Interviewer: A phenylalanine on a short helix is the landmark of this site on nicotinamidase, the target of a 64-residue minibinder.

The target sequence is: MNFCLFIIDIQNGFITQNTSHIPQRVKSLLEQNIFEHVIFTKFINMPDSPYVKYLNWHNLISPFEQKIVDKIEPFAQLTFDKTIYTACNEETLNFLNSNNIQKVFICGLDTDSCVLKTAIDFFENNFNPYILEYYSASTGGDKIHQAGILVLSQMIGVNNIVTEPLDRQNLNKYL

The starting binder is: NPNSPEHKADLNEWHDISLDYYGKAIWKGTINKDDAESLHRLIKGDPDLQRRYAEKIAEHKRKN

Predicted starting complex, target first:
Amino acid sequence: MNFCLFIIDIQNGFITQNTSHIPQRVKSLLEQNIFEHVIFTKFINMPDSPYVKYLNWHNLISPFEQKIVDKIEPFAQLTFDKTIYTACNEETLNFLNSNNIQKVFICGLDTDSCVLKTAIDFFENNFNPYILEYYSASTGGDKIHQAGILVLSQMIGVNNIVTEPLDRQNLNKYL
Amino acid sequence: NPNSPEHKADLNEWHDISLDYYGKAIWKGTINKDDAESLHRLIKGDPDLQRRYAEKIAEHKRKN
Repeated sequence: MNFCLFIIDIQNGFITQNTSHIPQRVKSLLEQNIFEHVIFTKFINMPDSPYVKYLNWHNLISPFEQKIVDKIEPFAQLTFDKTIYTACNEETLNFLNSNNIQKVFICGLDTDSCVLKTAIDFFENNFNPYILEYYSASTGGDKIHQAGILVLSQMIGVNNIVTEPLDRQNLNKYL
Repeated sequence: NPNSPEHKADLNEWHDISLDYYGKAIWKGTINKDDAESLHRLIKGDPDLQRRYAEKIAEHKRKN
């Protein structure tokens, strides 16, 4: 069975003082070329979305905010758009099944929302999700990030939380 | 740590890219409503970013 890397929503509208370090970390990972399958996702907000209506949150409506950050955009050869937290949908499930993928490594923004929801949904669809904590962050800050990691460790297993930076050697521990 | 030199350098670089994009779009008259609103959200209440934005506009005027 094959494995892949999901890079969740590393877009201009999600970059803050709490998340600004993630693009460079992810760039360094991608430069190692240790994943045959790399999938980027883009969150697309709309004026009539629940995020606007119920949270008064207007980020990711503007074209500039929707762009994948320049630093990693050159690696985005396969990108799926979404209008909700989870990247688990018909398109991404079809991709995983068509490529015989069972293990899904997940990183990006935000640990406690899009990353968390994506991992849980893939888990419930019989995939084996791993969270790359070092390559994940939350616009809500480190306490919220750690809360997301705590919930994830309960729901998908503490051994599926990868805390160290990856290279080919230590990636093999999870394969 | 958001205050580390690396975090600050990465944020500063991202701010420069963003303000250059907005400054160019404003100078050319190509900015749309949603990008103008996102620029406002970015610099609102931040005198340093407001000053840096003004500098980017001045740079684009000098180049053209």

How should we read the comparisons?

Designer: Every structure and binding effect here is computed, and only experiments could confirm them. Mutations are always in the binder, and each variant is compared with the reference, the best design so far.

Interviewer: What does R41P do?

Designer: Predicted affinity decreases sharply. R41, in helix 2, forms a salt bridge with target E65 and lies against target H58, hydrogen-bonding to its backbone. The variant cannot be placed reliably. Proline offers none of arginine's polar chemistry and may also distort the helix.

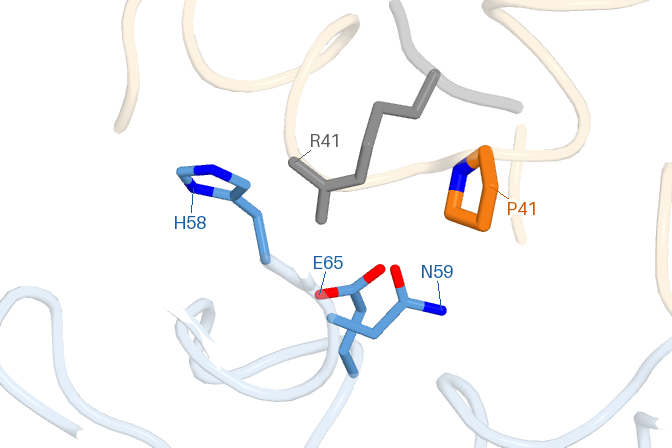
R41P near target H58, N59 and E65, with the old side chain gray, the new one orange and target residues blue. Each close-up shows one of several predicted models, with close polar atoms joined by dashes; some don't hold up in repeat predictions, and the text doesn't count them.

Interviewer: And H7N/D34M?

Designer: The prediction is essentially unchanged. In helix 1, H7 hydrogen-bonds to target S20 and H21, which asparagine only grazes. In helix 2, methionine keeps aspartate's contacts with target I61 and S62 and adds P63. Meanwhile, binder D10 loses target H21 and binder N32 loses P63. Neither mutation is kept.

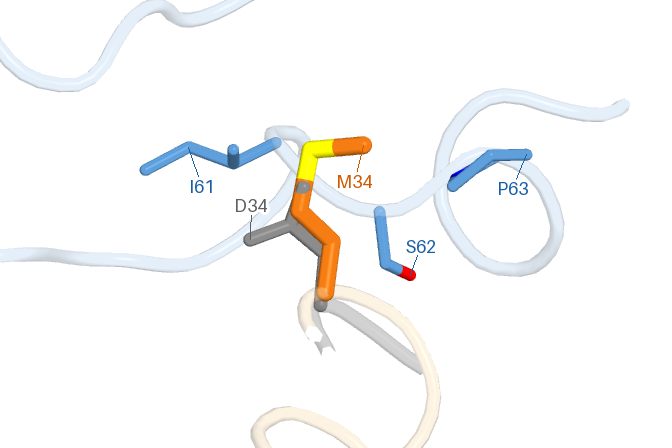
D34M beside target I61, S62 and P63.

Interviewer: How does N32Y fare?

Designer: It comes out behind in the prediction. N32, in a binder loop, rests against target P63, whereas tyrosine hardly meets it. The ring may be too bulky to settle there.

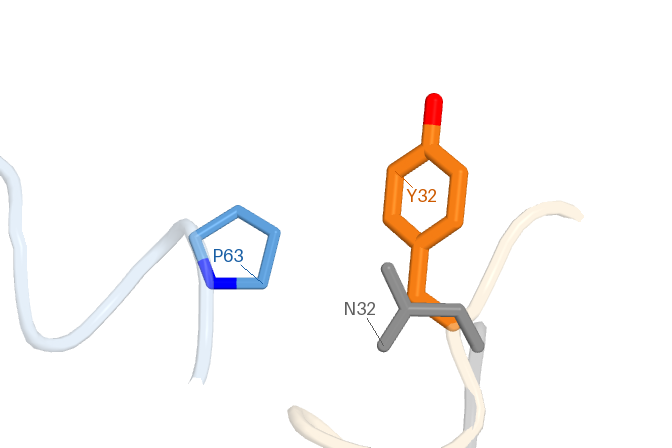
N32Y beside target P63.

Interviewer: What about N32Y/D35H?

Designer: The predicted effect is strongly negative, with no dependable bound arrangement. D35, in helix 2, hydrogen-bonds to target S62 and the backbone of F64, the landmark phenylalanine. Since the pair does worse than N32Y alone, histidine probably substitutes poorly for that compact carboxylate.

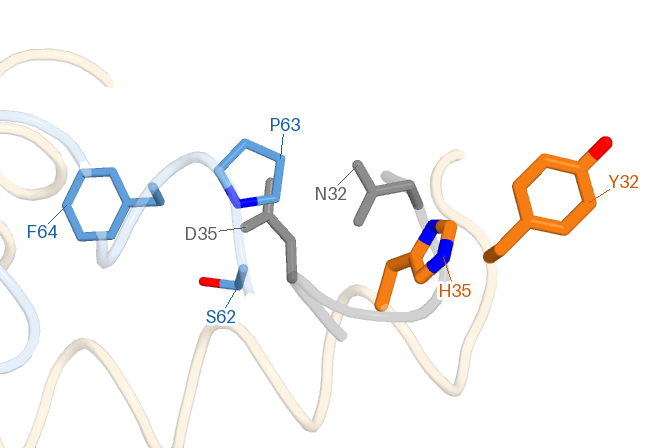
N32Y/D35H overlaid on the earlier design's pose, with target S62, P63 and F64.

Interviewer: What happens with H7A?

Designer: Predicted affinity increases, and this becomes the reference. Alanine gives up histidine's hydrogen bond and packing with target H21 but retains the backbone hydrogen bond with target S20. The contacts don't explain the gain, though alanine's preference for helices may contribute.

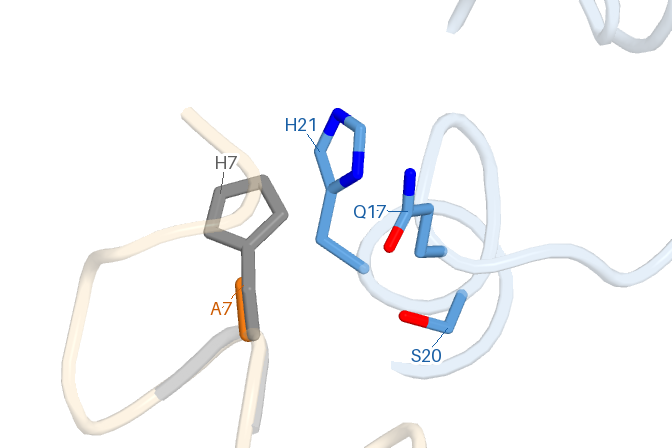
H7A with target Q17, S20 and H21.

Interviewer: And N32V?

Designer: It comes out level in the prediction, so the reference stands. Valine leans on target P63 as asparagine does, suggesting that this contact needs no amide.

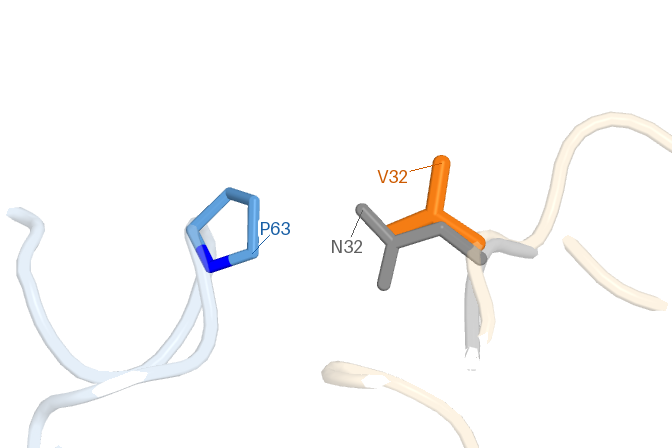
N32V next to target P63.

Interviewer: How about L11A/R41K?

Designer: That variant is predicted to bind far worse, and its placement is uncertain. In the reference, L11 in helix 1 touches target Q17 and S20, while R41 bonds to target H58, E65 and now N59. Alanine shortens the reach at 11, and lysine keeps the charge without arginine's broad hydrogen-bonding group. Either could be responsible.

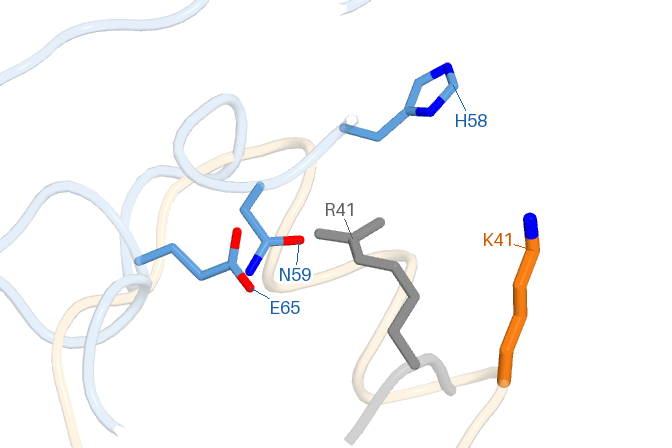
R41K superimposed on the earlier design's pose, with target H58, N59 and E65.

Interviewer: What does S18A do?

Designer: It comes out ahead in the prediction and joins H7A in the reference. Both side chains sit against target F64 from helix 1, and a small nonpolar methyl plausibly suits the ring better than a hydroxyl. Elsewhere, binder S38 switches its hydrogen bond from target S62 to E65, and R41 loses its bond to target N59.

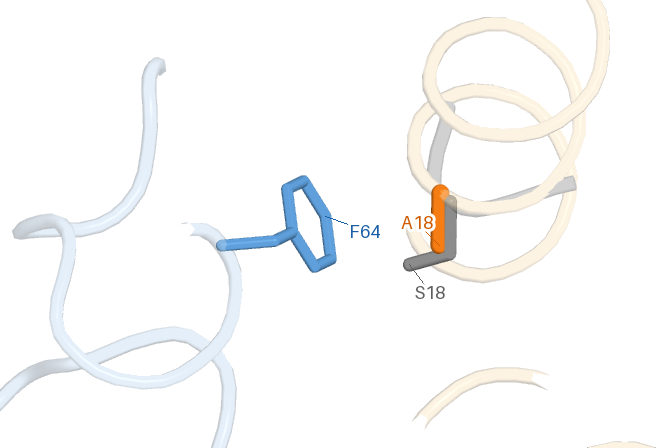
S18A facing target F64.

Interviewer: And N32V/Y53L?

Designer: The predicted effect is positive, and both are carried forward. Valine preserves the contact with target P63, and binder S38 returns its hydrogen bond from target E65 to S62. Position 53, in helix 3, has no lasting target contact with either side chain. N32V was neutral earlier, hinting at an effect of Y53L within the binder, but the reference has changed and Y53L is not isolated.

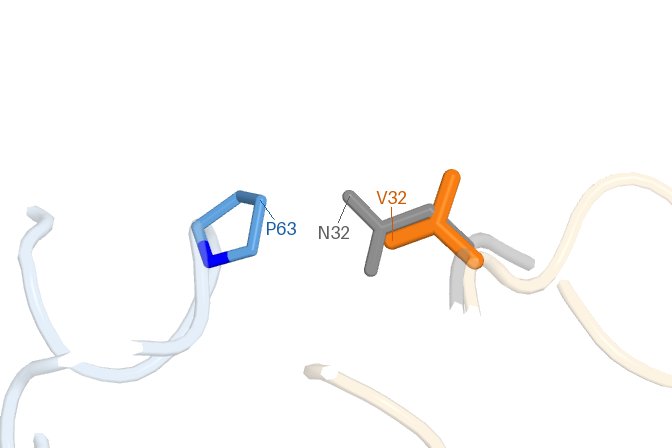
N32V alongside target P63.

Interviewer: What about A18M?

Designer: Predicted affinity decreases greatly. Methionine still meets target F64, but binder D35 loses contact with target P63, and S38 again trades its bond to S62 for E65. The longer side chain may crowd the ring and shift the neighboring interface.

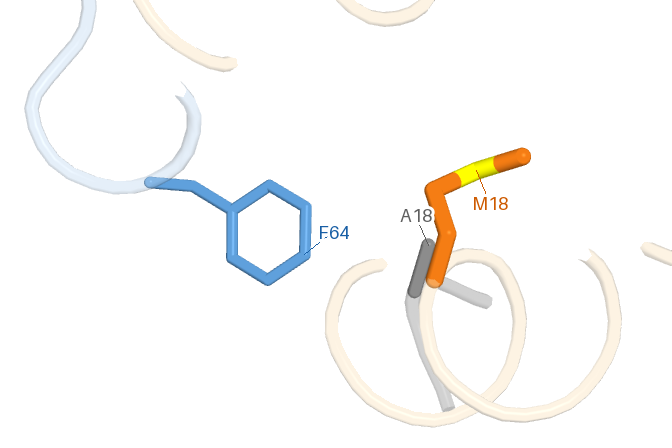
A18M facing target F64.

Interviewer: And D10L/A18V?

Designer: It falls far behind in the prediction, with no trustworthy model of the complex. D10, in helix 1, lies against target S20 and H21, polar surroundings that may not suit leucine. Valine adds branched bulk where alanine meets target F64, and favors helices less. Their effects can't be separated.

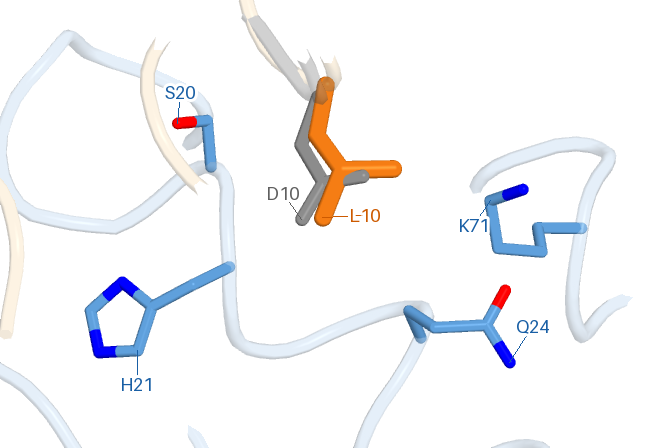
D10L with target S20, H21, Q24 and K71.

Interviewer: How does S38K/R41T compare?

Designer: It is predicted to bind much worse. In helix 2, lysine replaces serine's hydrogen bond to target S62 with bonds to N59 and the H58 backbone, still touching E65. Threonine loses all of arginine's contacts, including the E65 salt bridge, and binder D34 leaves target I61. Lysine's new bonds apparently cannot make up for those losses.

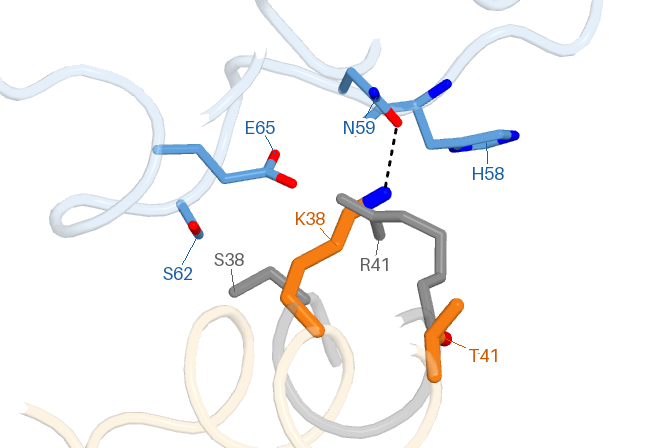
S38K/R41T with target H58, N59, S62 and E65.

Interviewer: What about W14F/D34E?

Designer: Predicted affinity holds steady, and neither is adopted. In helix 1, phenylalanine loses tryptophan's hydrogen bond to target N12 but still covers N12, I15 and F64. Glutamate, like aspartate, touches target I61 and S62. Aromatic packing may matter more at 14 than the hydrogen bond.

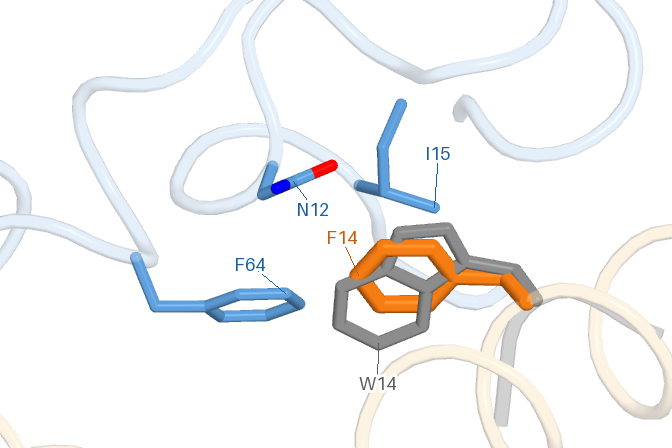
W14F among target N12, I15 and F64.

Interviewer: And V32Y?

Designer: The predicted effect is negative. Tyrosine fails to maintain valine's contact with target P63, and binder D10, W14 and D35 lose target S20, F64 and P63, respectively. Again, a large ring seems to fit this loop position poorly.

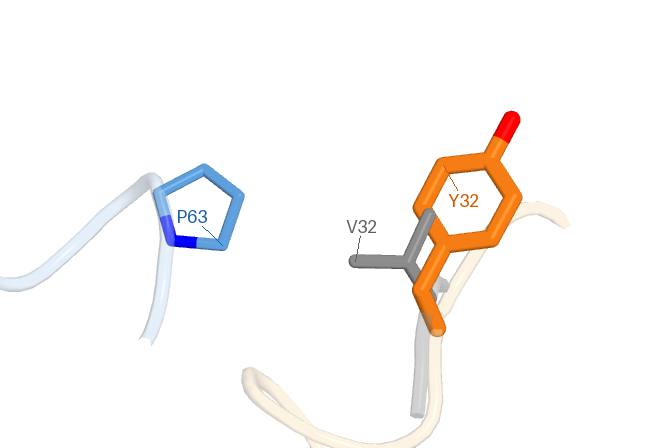
V32Y near target P63.

Interviewer: What does P2Q do?

Designer: It makes no appreciable difference to the prediction, so proline stays. Both residues touch target N18 from the binder's N-terminal loop. Glutamine also reaches target D142, apparently to little benefit.

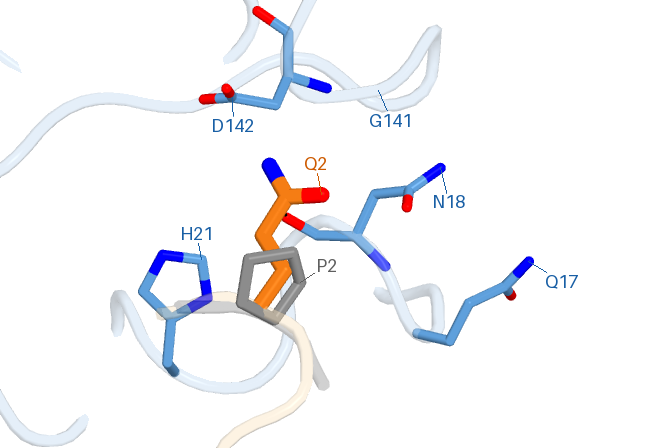
P2Q with target Q17, N18, H21, G141 and D142.

Interviewer: And L11Y?

Designer: It is predicted to bind about equally well, and leucine remains. Tyrosine keeps the contacts with target Q17 and S20 and extends to I15 and T16. There seems to be room for a ring, but little reward.

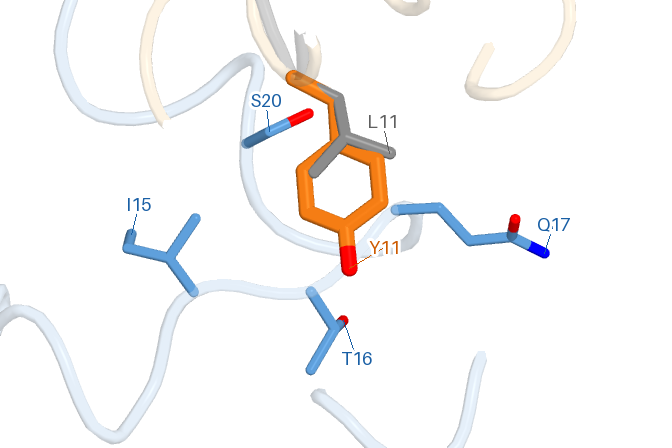
L11Y beside target I15, T16, Q17 and S20.

Interviewer: Which design is best overall?

Designer: The one carrying H7A/S18A/N32V/Y53L, which comes out far ahead of the start in the prediction and has a confidently modelled interface.

Its sequence is: NPNSPEAKADLNEWHDIALDYYGKAIWKGTIVKDDAESLHRLIKGDPDLQRRLAEKIAEHKRKN

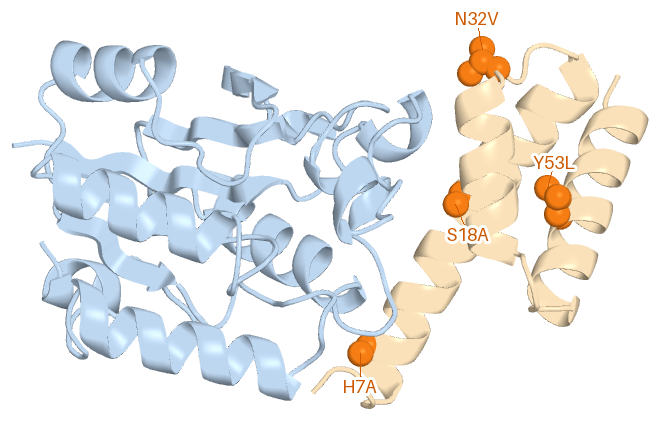
The final complex, with the target pale blue, the binder pale orange and side chains that differ from the start as orange spheres.

Interviewer: So what does this target want from a binder?

Designer: The predictions favor surrounding target F64 with aromatic side chains, binder W14, Y21 and Y22, and a small alanine at 18. They also favor a polar face on helix 2, where D35 bonds to target S62 and the F64 backbone, S38 to S62, and R41 to H58, N59 and E65. Binder E13 pairs with target K71, though it, Y21 and Y22 are never varied.

Alanine is preferred to histidine at 7, and a compact valine or asparagine suits 32, with valine accompanied by L53 in the best design. Positions 2, 11, 14 and 34 tolerate some substitutions. The predictions argue against methionine at 18, tyrosine at 32 and proline at 41. Other replacements of R41, and those of D10, D35 or S38, warrant caution, although that evidence comes from paired mutations.